# Shaping a nanobody against a YceI-like domain

The target is a lipid/polyisoprenoid-binding YceI-like domain-containing protein from Streptomyces. Every structure and outcome here comes from computer prediction, with no binding measured.

Target sequence: MTVDGTWAITYQGPTGDKQADLVLSTDGTTMTGTFDGTPIDDGEIHGTEFSYTAKLTSPAKIKVKTTGTVDGDTMSGKVKAAFMTFKFSGKRKAE

Starting nanobody: QVQLVESGGGLVQAGGSLRLSCAVSGRTSSIDYTGWFRQAPGKEREFVAGIDRSGERSYVADSAKGRFTISRDNAKNSVYLQMDSLKPEDTALYYCAALVKADWFFVGLSSEYDYWGQGTQVTVSS

Numbering is sequential along each chain, without an antibody scheme. Target residues are marked as such; all others are the binder's.

The nanobody's CDR3 lays W104 and F105 against the target's strands, around target Y11 and F35, while F106 covers the target loop from S58 to A60. In CDR2, R57 forms a salt bridge with target D17, and Y59 lies along target M84 to F86. CDR1's Y33 rests on target P14 and T15, and framework residues meet target F83 to T85.

Each trial makes its swaps on the template, the best design so far, and is judged against it.

## CDR3 and the CDR2 flank

Problem 1. What comes of D52→N/D103→Y/F106→Y, spanning CDR2 and CDR3?

Solution. The trio is predicted to improve binding and becomes the template. Y103 keeps the contact with target P59 and also packs against and hydrogen-bonds to target K18. Y106 gives up target L56 but bonds to the backbone of target S58 and A60, while N52 only grazes target T15. Both tyrosines may help by pairing a ring with a hydroxyl.

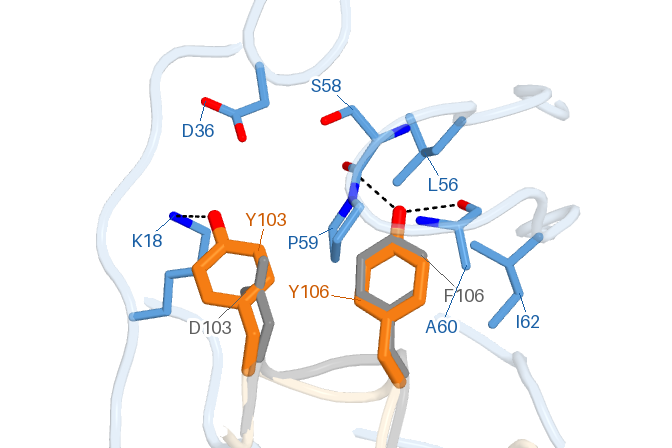
F106→Y and D103→Y near target K18, S58, P59 and A60, with old side chains gray, new ones orange and target residues blue. Only one of the repeated predictions is pictured each time, with dashes for its possible hydrogen bonds; the text counts only contacts that most of the models share.

Problem 2. How does Y59→H/W104→T/V107→T fare?

Solution. It is a far poorer predicted binder, with no reliable placement. In the template, Y59 covers target M84 to F86, W104 covers target Y11, K18 and F35, and V107 meets target P14. Smaller or more polar replacements plausibly weaken all three patches.

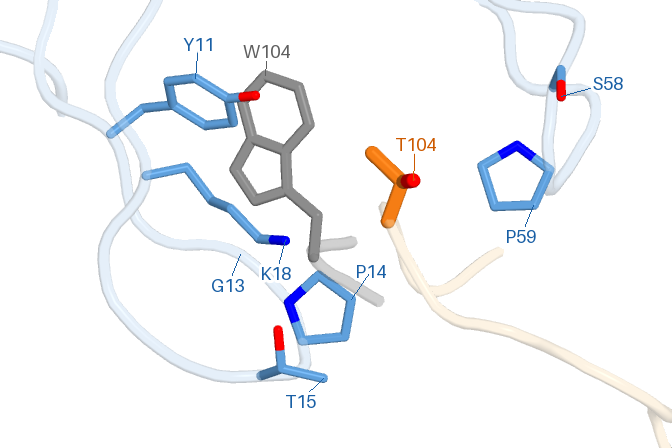
W104→T near target Y11, P14 and K18.

Problem 3. What follows from S58→W/Y103→D/F105→M?

Solution. These swaps are predicted to impair binding severely, leaving the pose uncertain. D103 already served in the starting design, so suspicion falls on the bulky W58 and on losing F105's ring among target L56, I62, V64, A81 and F86.

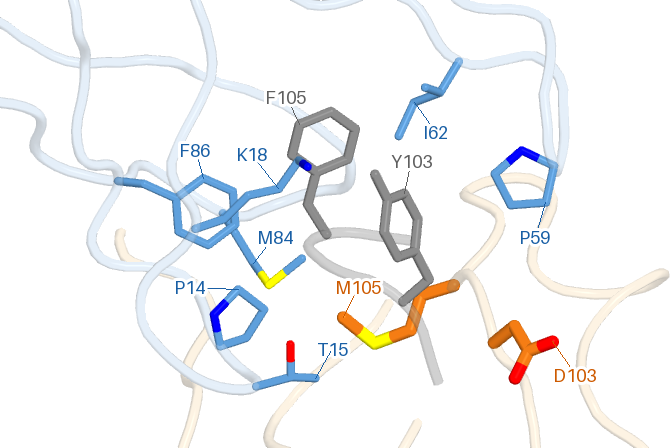
F105→M and Y103→D, overlaid on the template's pose, near target K18, I62 and F86.

Problem 4. Where does R57→K/G108→E/E112→D lead?

Solution. The result is a much poorer predicted binder. K57 keeps its positive charge but loses arginine's salt bridge to target D17 and backbone bond to target G13. E108 gains backbone bonds to target A82 through M84, perhaps at the price of burying a charge, and D112 still just brushes target A60. New contacts need not mean progress.

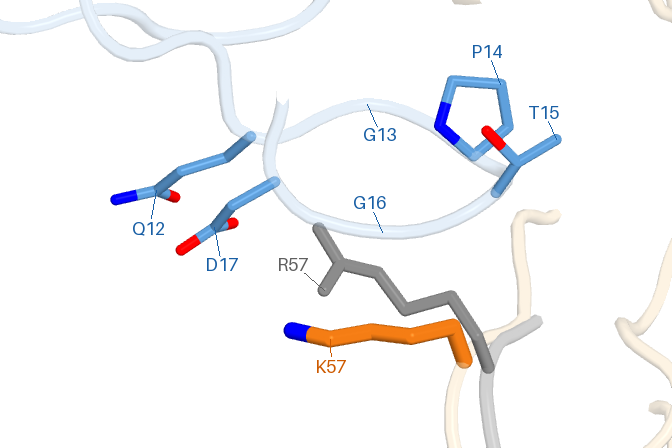
R57→K beside target G13, T15, G16 and D17.

Problem 5. What about W104→Q/F105→R/Y106→M, three neighbours in CDR3?

Solution. Together they are predicted to impair binding greatly, and no dependable complex emerges. Three rings that cover the target from Y11 across to I62 vanish at once. Arginine seems especially ill suited to F105's hydrocarbon surroundings.

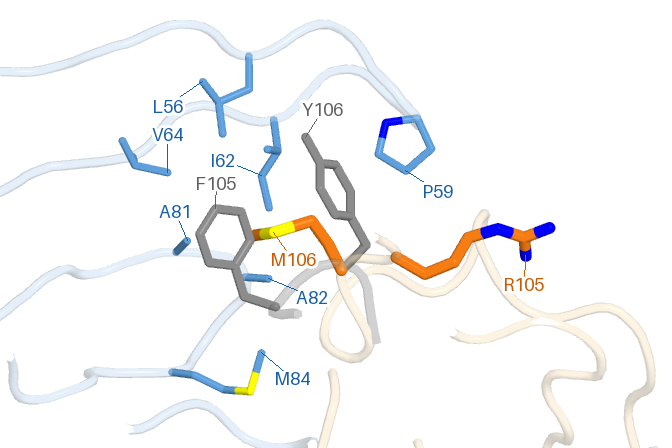
F105→R and Y106→M, overlaid on the template's pose, near target L56, P59, I62 and V64.

## CDR1 and the target's loops

Problem 6. With one swap in each CDR, how does Y33→M/Y59→P/E112→D do?

Solution. This is a far poorer predicted binder, whose position is unresolved. The swaps remove Y33's backbone bond to target P14 and Y59's ring from target M84 to F86. Proline may also distort the binder's own strand, whereas position 112 has little contact to lose.

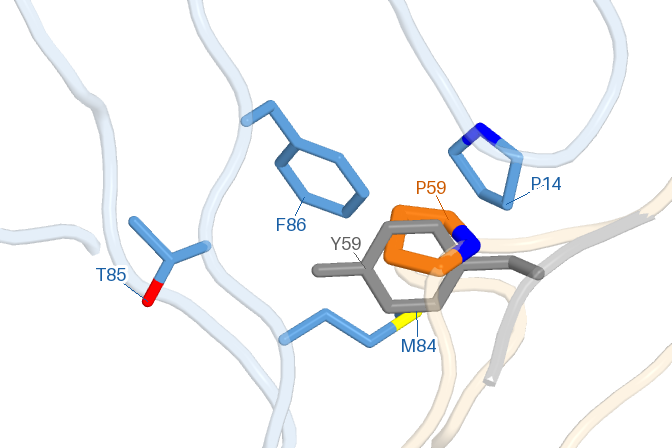
Y59→P, overlaid on the template's pose, near target P14, M84, T85 and F86.

Problem 7. What is the effect of Y33→F/Y103→I/E112→I?

Solution. Predicted binding is about unchanged, and the template stays. F33 still packs on target P14, and N52 takes over the bond to its backbone. I103 keeps target P59 but loses target K18, and I112 makes no lasting contact. Neither tyrosine hydroxyl appears essential.

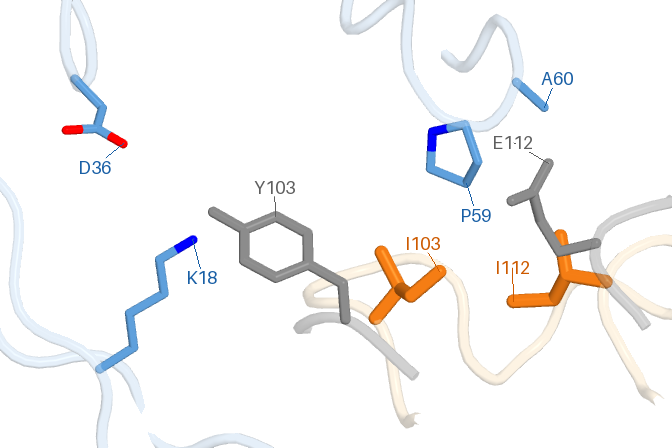
Y103→I and E112→I near target K18, P59 and A60.

Problem 8. How does the design respond to Y59→W/F105→E/V107→S?

Solution. The set is predicted to impair binding sharply, with no trustworthy pose. Glutamate brings charge to F105's nonpolar site, serine removes a methyl-rich contact with target P14, and tryptophan may not fit where Y59 lies. Any of these could be responsible.

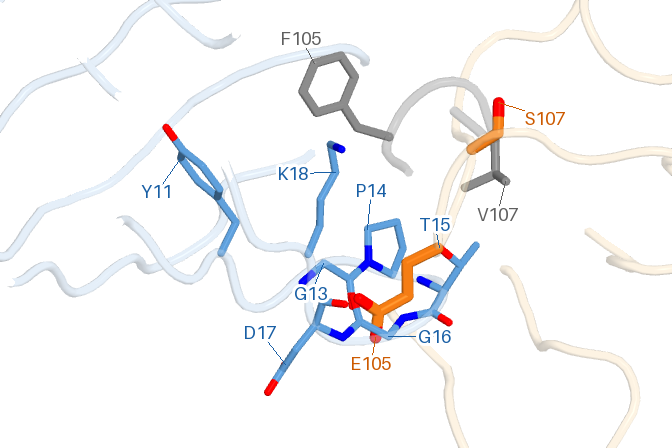
F105→E and V107→S, overlaid on the template's pose, near target Y11, P14 and K18.

Problem 9. What happens with R53→W/W104→F/E112→Q?

Solution. A much poorer predicted binder results, and it cannot be placed with confidence. The template's contacts explain little: R53 has no stable partner, E112 hardly reaches the target, and F104 remains aromatic for the site by target Y11 and F35.

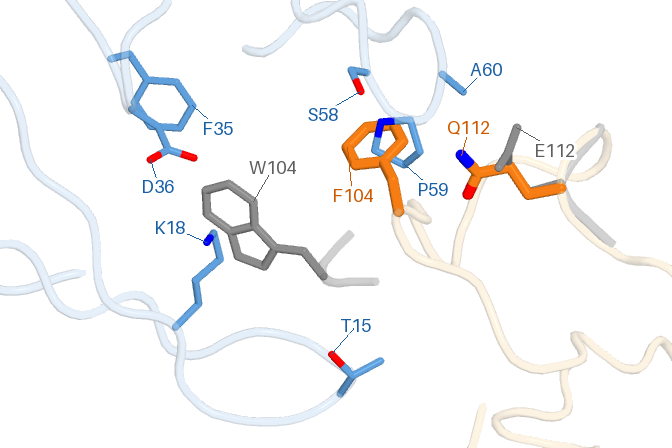
W104→F and E112→Q, overlaid on the template's pose, near target K18, F35 and A60.

Problem 10. And Y33→R/F105→M/L109→A, in CDR1 and CDR3?

Solution. They are predicted to impair binding heavily, leaving no settled pose. Arginine replaces a ring on target P14, and alanine shortens the side chain touching target I62 and A82. M105 accompanies a large loss again, hinting that a flexible hydrophobic chain cannot stand in for this ring.

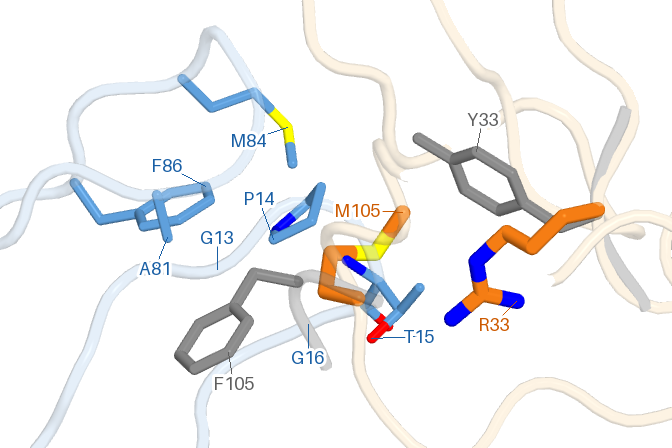
F105→M and Y33→R, overlaid on the template's pose, near target P14, A81 and F86.

## The rim of the interface

Problem 11. What does R57→K/S58→A/Y106→N do?

Solution. It makes a poorer predicted binder. K57 again misses target D17 and G13, suggesting that arginine's broad, forked tip matters. A58 drops a faint contact with target P14. N106 merely skims target A60, losing tyrosine's packing and both backbone bonds.

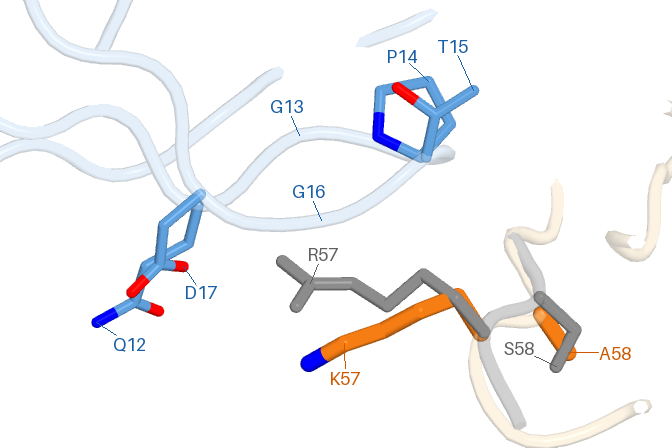
R57→K and S58→A near target G13, P14 and D17.

Problem 12. How does S58→T/Y103→L/L109→E turn out?

Solution. The combination is predicted to impair binding substantially. T58 loses a faint contact, and L103 holds only target P59, as I103 does in the neutral trial 7. That points tentatively to E109, whose charged side chain abandons leucine's packing on target I62 and A82.

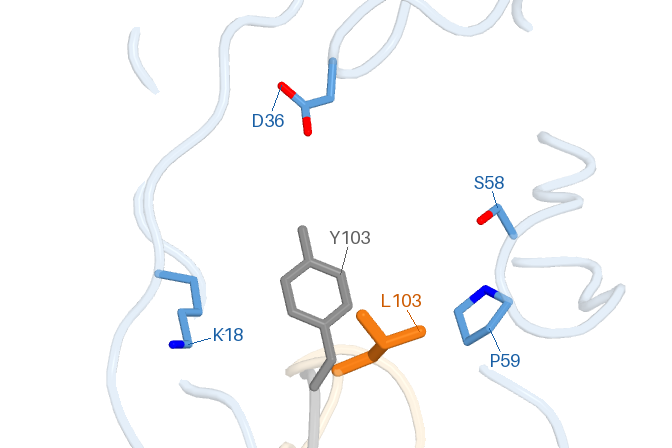
Y103→L near target K18, S58 and P59.

Problem 13. What should we expect from S58→L/V107→L/L109→T?

Solution. This variant is a poorer predicted binder. L107 keeps target P14 and trades target T15 for M84, while L58 finds no partner. The shorter T109 scarcely reaches target I62 and A82, a possible cost, even though F105 gains target Y11, F35 and V79.

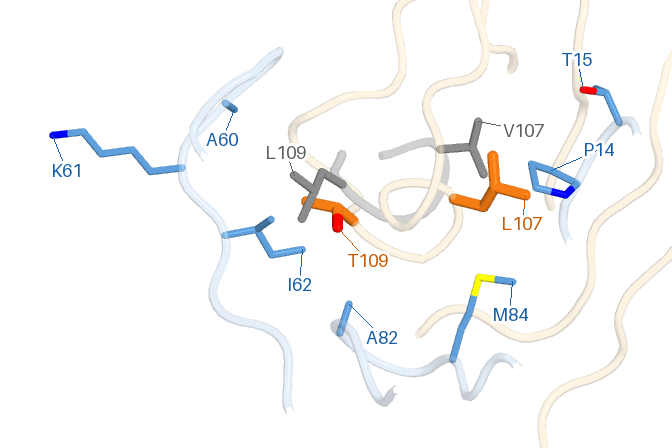
V107→L and L109→T near target P14, I62, A82 and M84.

## The target's strands and the CDR3 tip

Problem 14. What comes of D32→E/W104→L/E112→Q?

Solution. These swaps are predicted to improve binding and pass into the template. L104 keeps target Y11 and K18 but releases target F35, while F105 gains target Y11, F35 and V79. E32 and Q112 touch the target only lightly. Leucine may leave F105 more room, but trial 13 shows the same F105 gains, so these alone cannot explain the result.

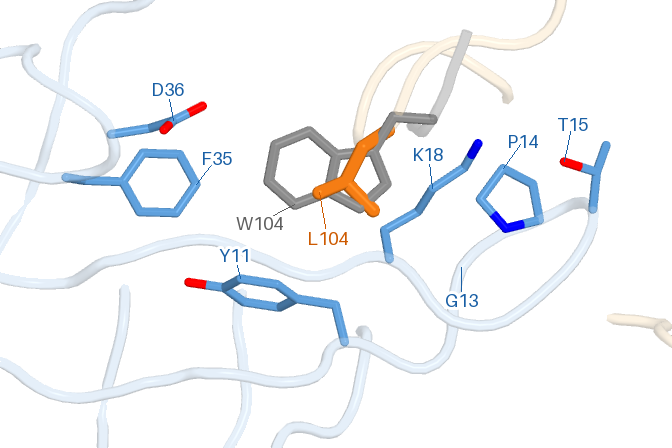
W104→L near target Y11, K18 and F35.

Problem 15. How does Y59→S/F105→H/L109→R compare?

Solution. It is predicted to impair binding drastically, and the pose becomes unreliable. Three sites of nonpolar packing turn polar or charged: Y59 on target M84, F105 among the strands, and L109 on target I62. Histidine keeps a ring, though probably too polar a one.

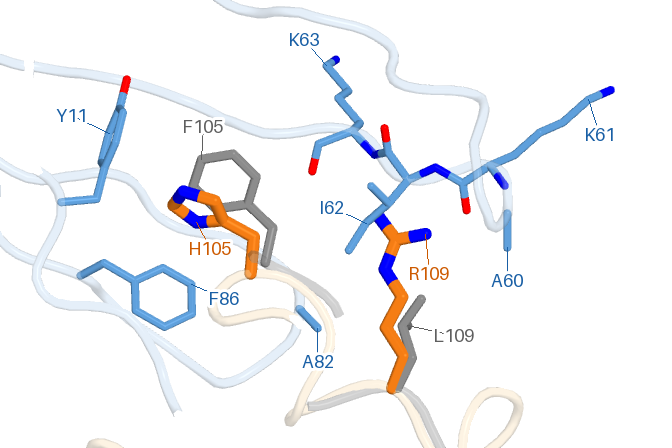
F105→H and L109→R, overlaid on the template's pose, near target Y11, I62 and F86.

Problem 16. Where does Y33→F/E56→S/V107→I leave the design?

Solution. It is a better predicted binder and becomes the template. F33 stays on target P14, whose backbone gains a bond from N52, and position 56 remains out of steady contact. I107 leaves target P14 and M84 for F86, a suitable nonpolar partner, while Y59 loses its bond to target T85. No single swap can claim the gain.

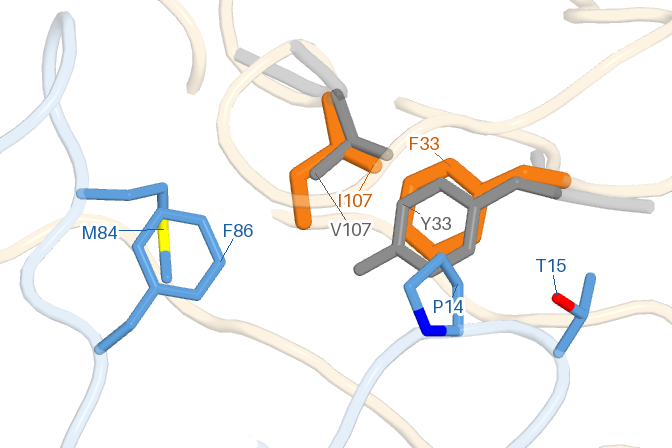
V107→I and Y33→F near target P14, M84 and F86.

Problem 17. Within CDR3, what does A102→G/Y103→T/L109→A bring?

Solution. The three are predicted to impair binding markedly, with no credible placement. All shrink side chains: A102 on target P14, Y103 on target P59, and L109 at the edge of target K61 and A82. Glycine may also loosen the loop.

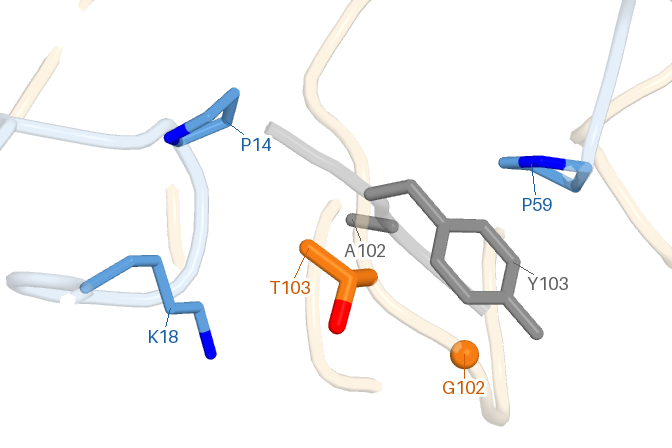
Y103→T and A102→G near target P14, K18 and P59.

Problem 18. What follows from R57→K/Y59→E/Y106→F?

Solution. This is a far poorer predicted binder, lacking a clear pose. The swaps remove the groups that bond to the target backbone at Q12, G13, S58 and A60. F106 works in the starting design, so K57 and a charged E59 beside target M84 and F86 are likelier causes.

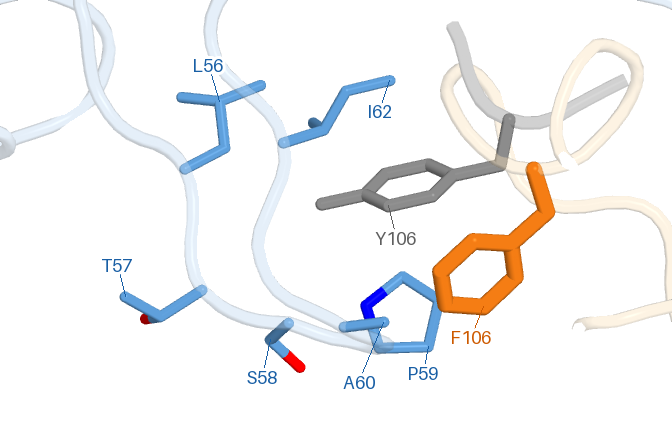
Y106→F, overlaid on the template's pose, near target S58, P59, A60 and I62.

Problem 19. How does F33→G/L104→I/Y106→Q fare?

Solution. It is predicted to impair binding strongly, and the nanobody docks differently. G33 leaves target P14 and grazes target F83, I104 shifts toward target V79 and A81, and Q106 moves from the target's S58 loop to its P14. Losing two rings may remove what fixes the orientation.

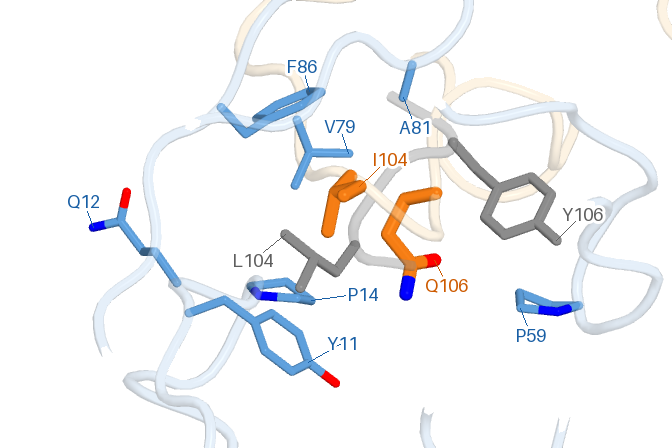
L104→I and Y106→Q near target Y11, P14, V79 and A81.

## What this target wants

The best design comes from trial 16 and carries the swaps of trials 1, 14 and 16. It is a far better predicted binder than the start, with a confidently modelled interface.

Final nanobody: QVQLVESGGGLVQAGGSLRLSCAVSGRTSSIEFTGWFRQAPGKEREFVAGINRSGSRSYVADSAKGRFTISRDNAKNSVYLQMDSLKPEDTALYYCAALVKAYLFYIGLSSQYDYWGQGTQVTVSS

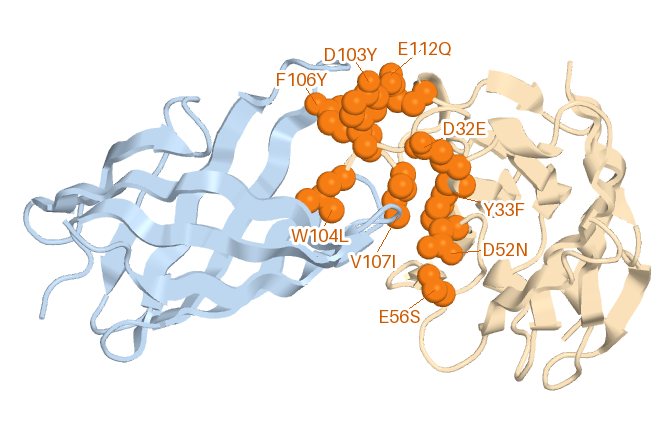
The final complex, with the target pale blue, the binder pale orange and side chains that differ from the start as orange spheres.

Because swaps always come in threes, each preference is an inference. The predictions favor a hydrophobic CDR3 tip: F105 against target Y11, F35, L56, V79 and F86, flanked by L104 and I107. They favor Y106 for packing on the target's S58 to A60 loop and bonding to its backbone. In CDR2, they favor R57 for target D17 and G13, and Y59 for packing on target P14, M84 and F86 while reaching the nearby backbone. Target P14 suits a ring at 33, with N52 bonding to its backbone, and position 103 appears to accept tyrosine or isoleucine against target P59.

The predictions argue against replacing F105 or Y59, substituting lysine for R57, removing the ring at 106, and shrinking or charging L109.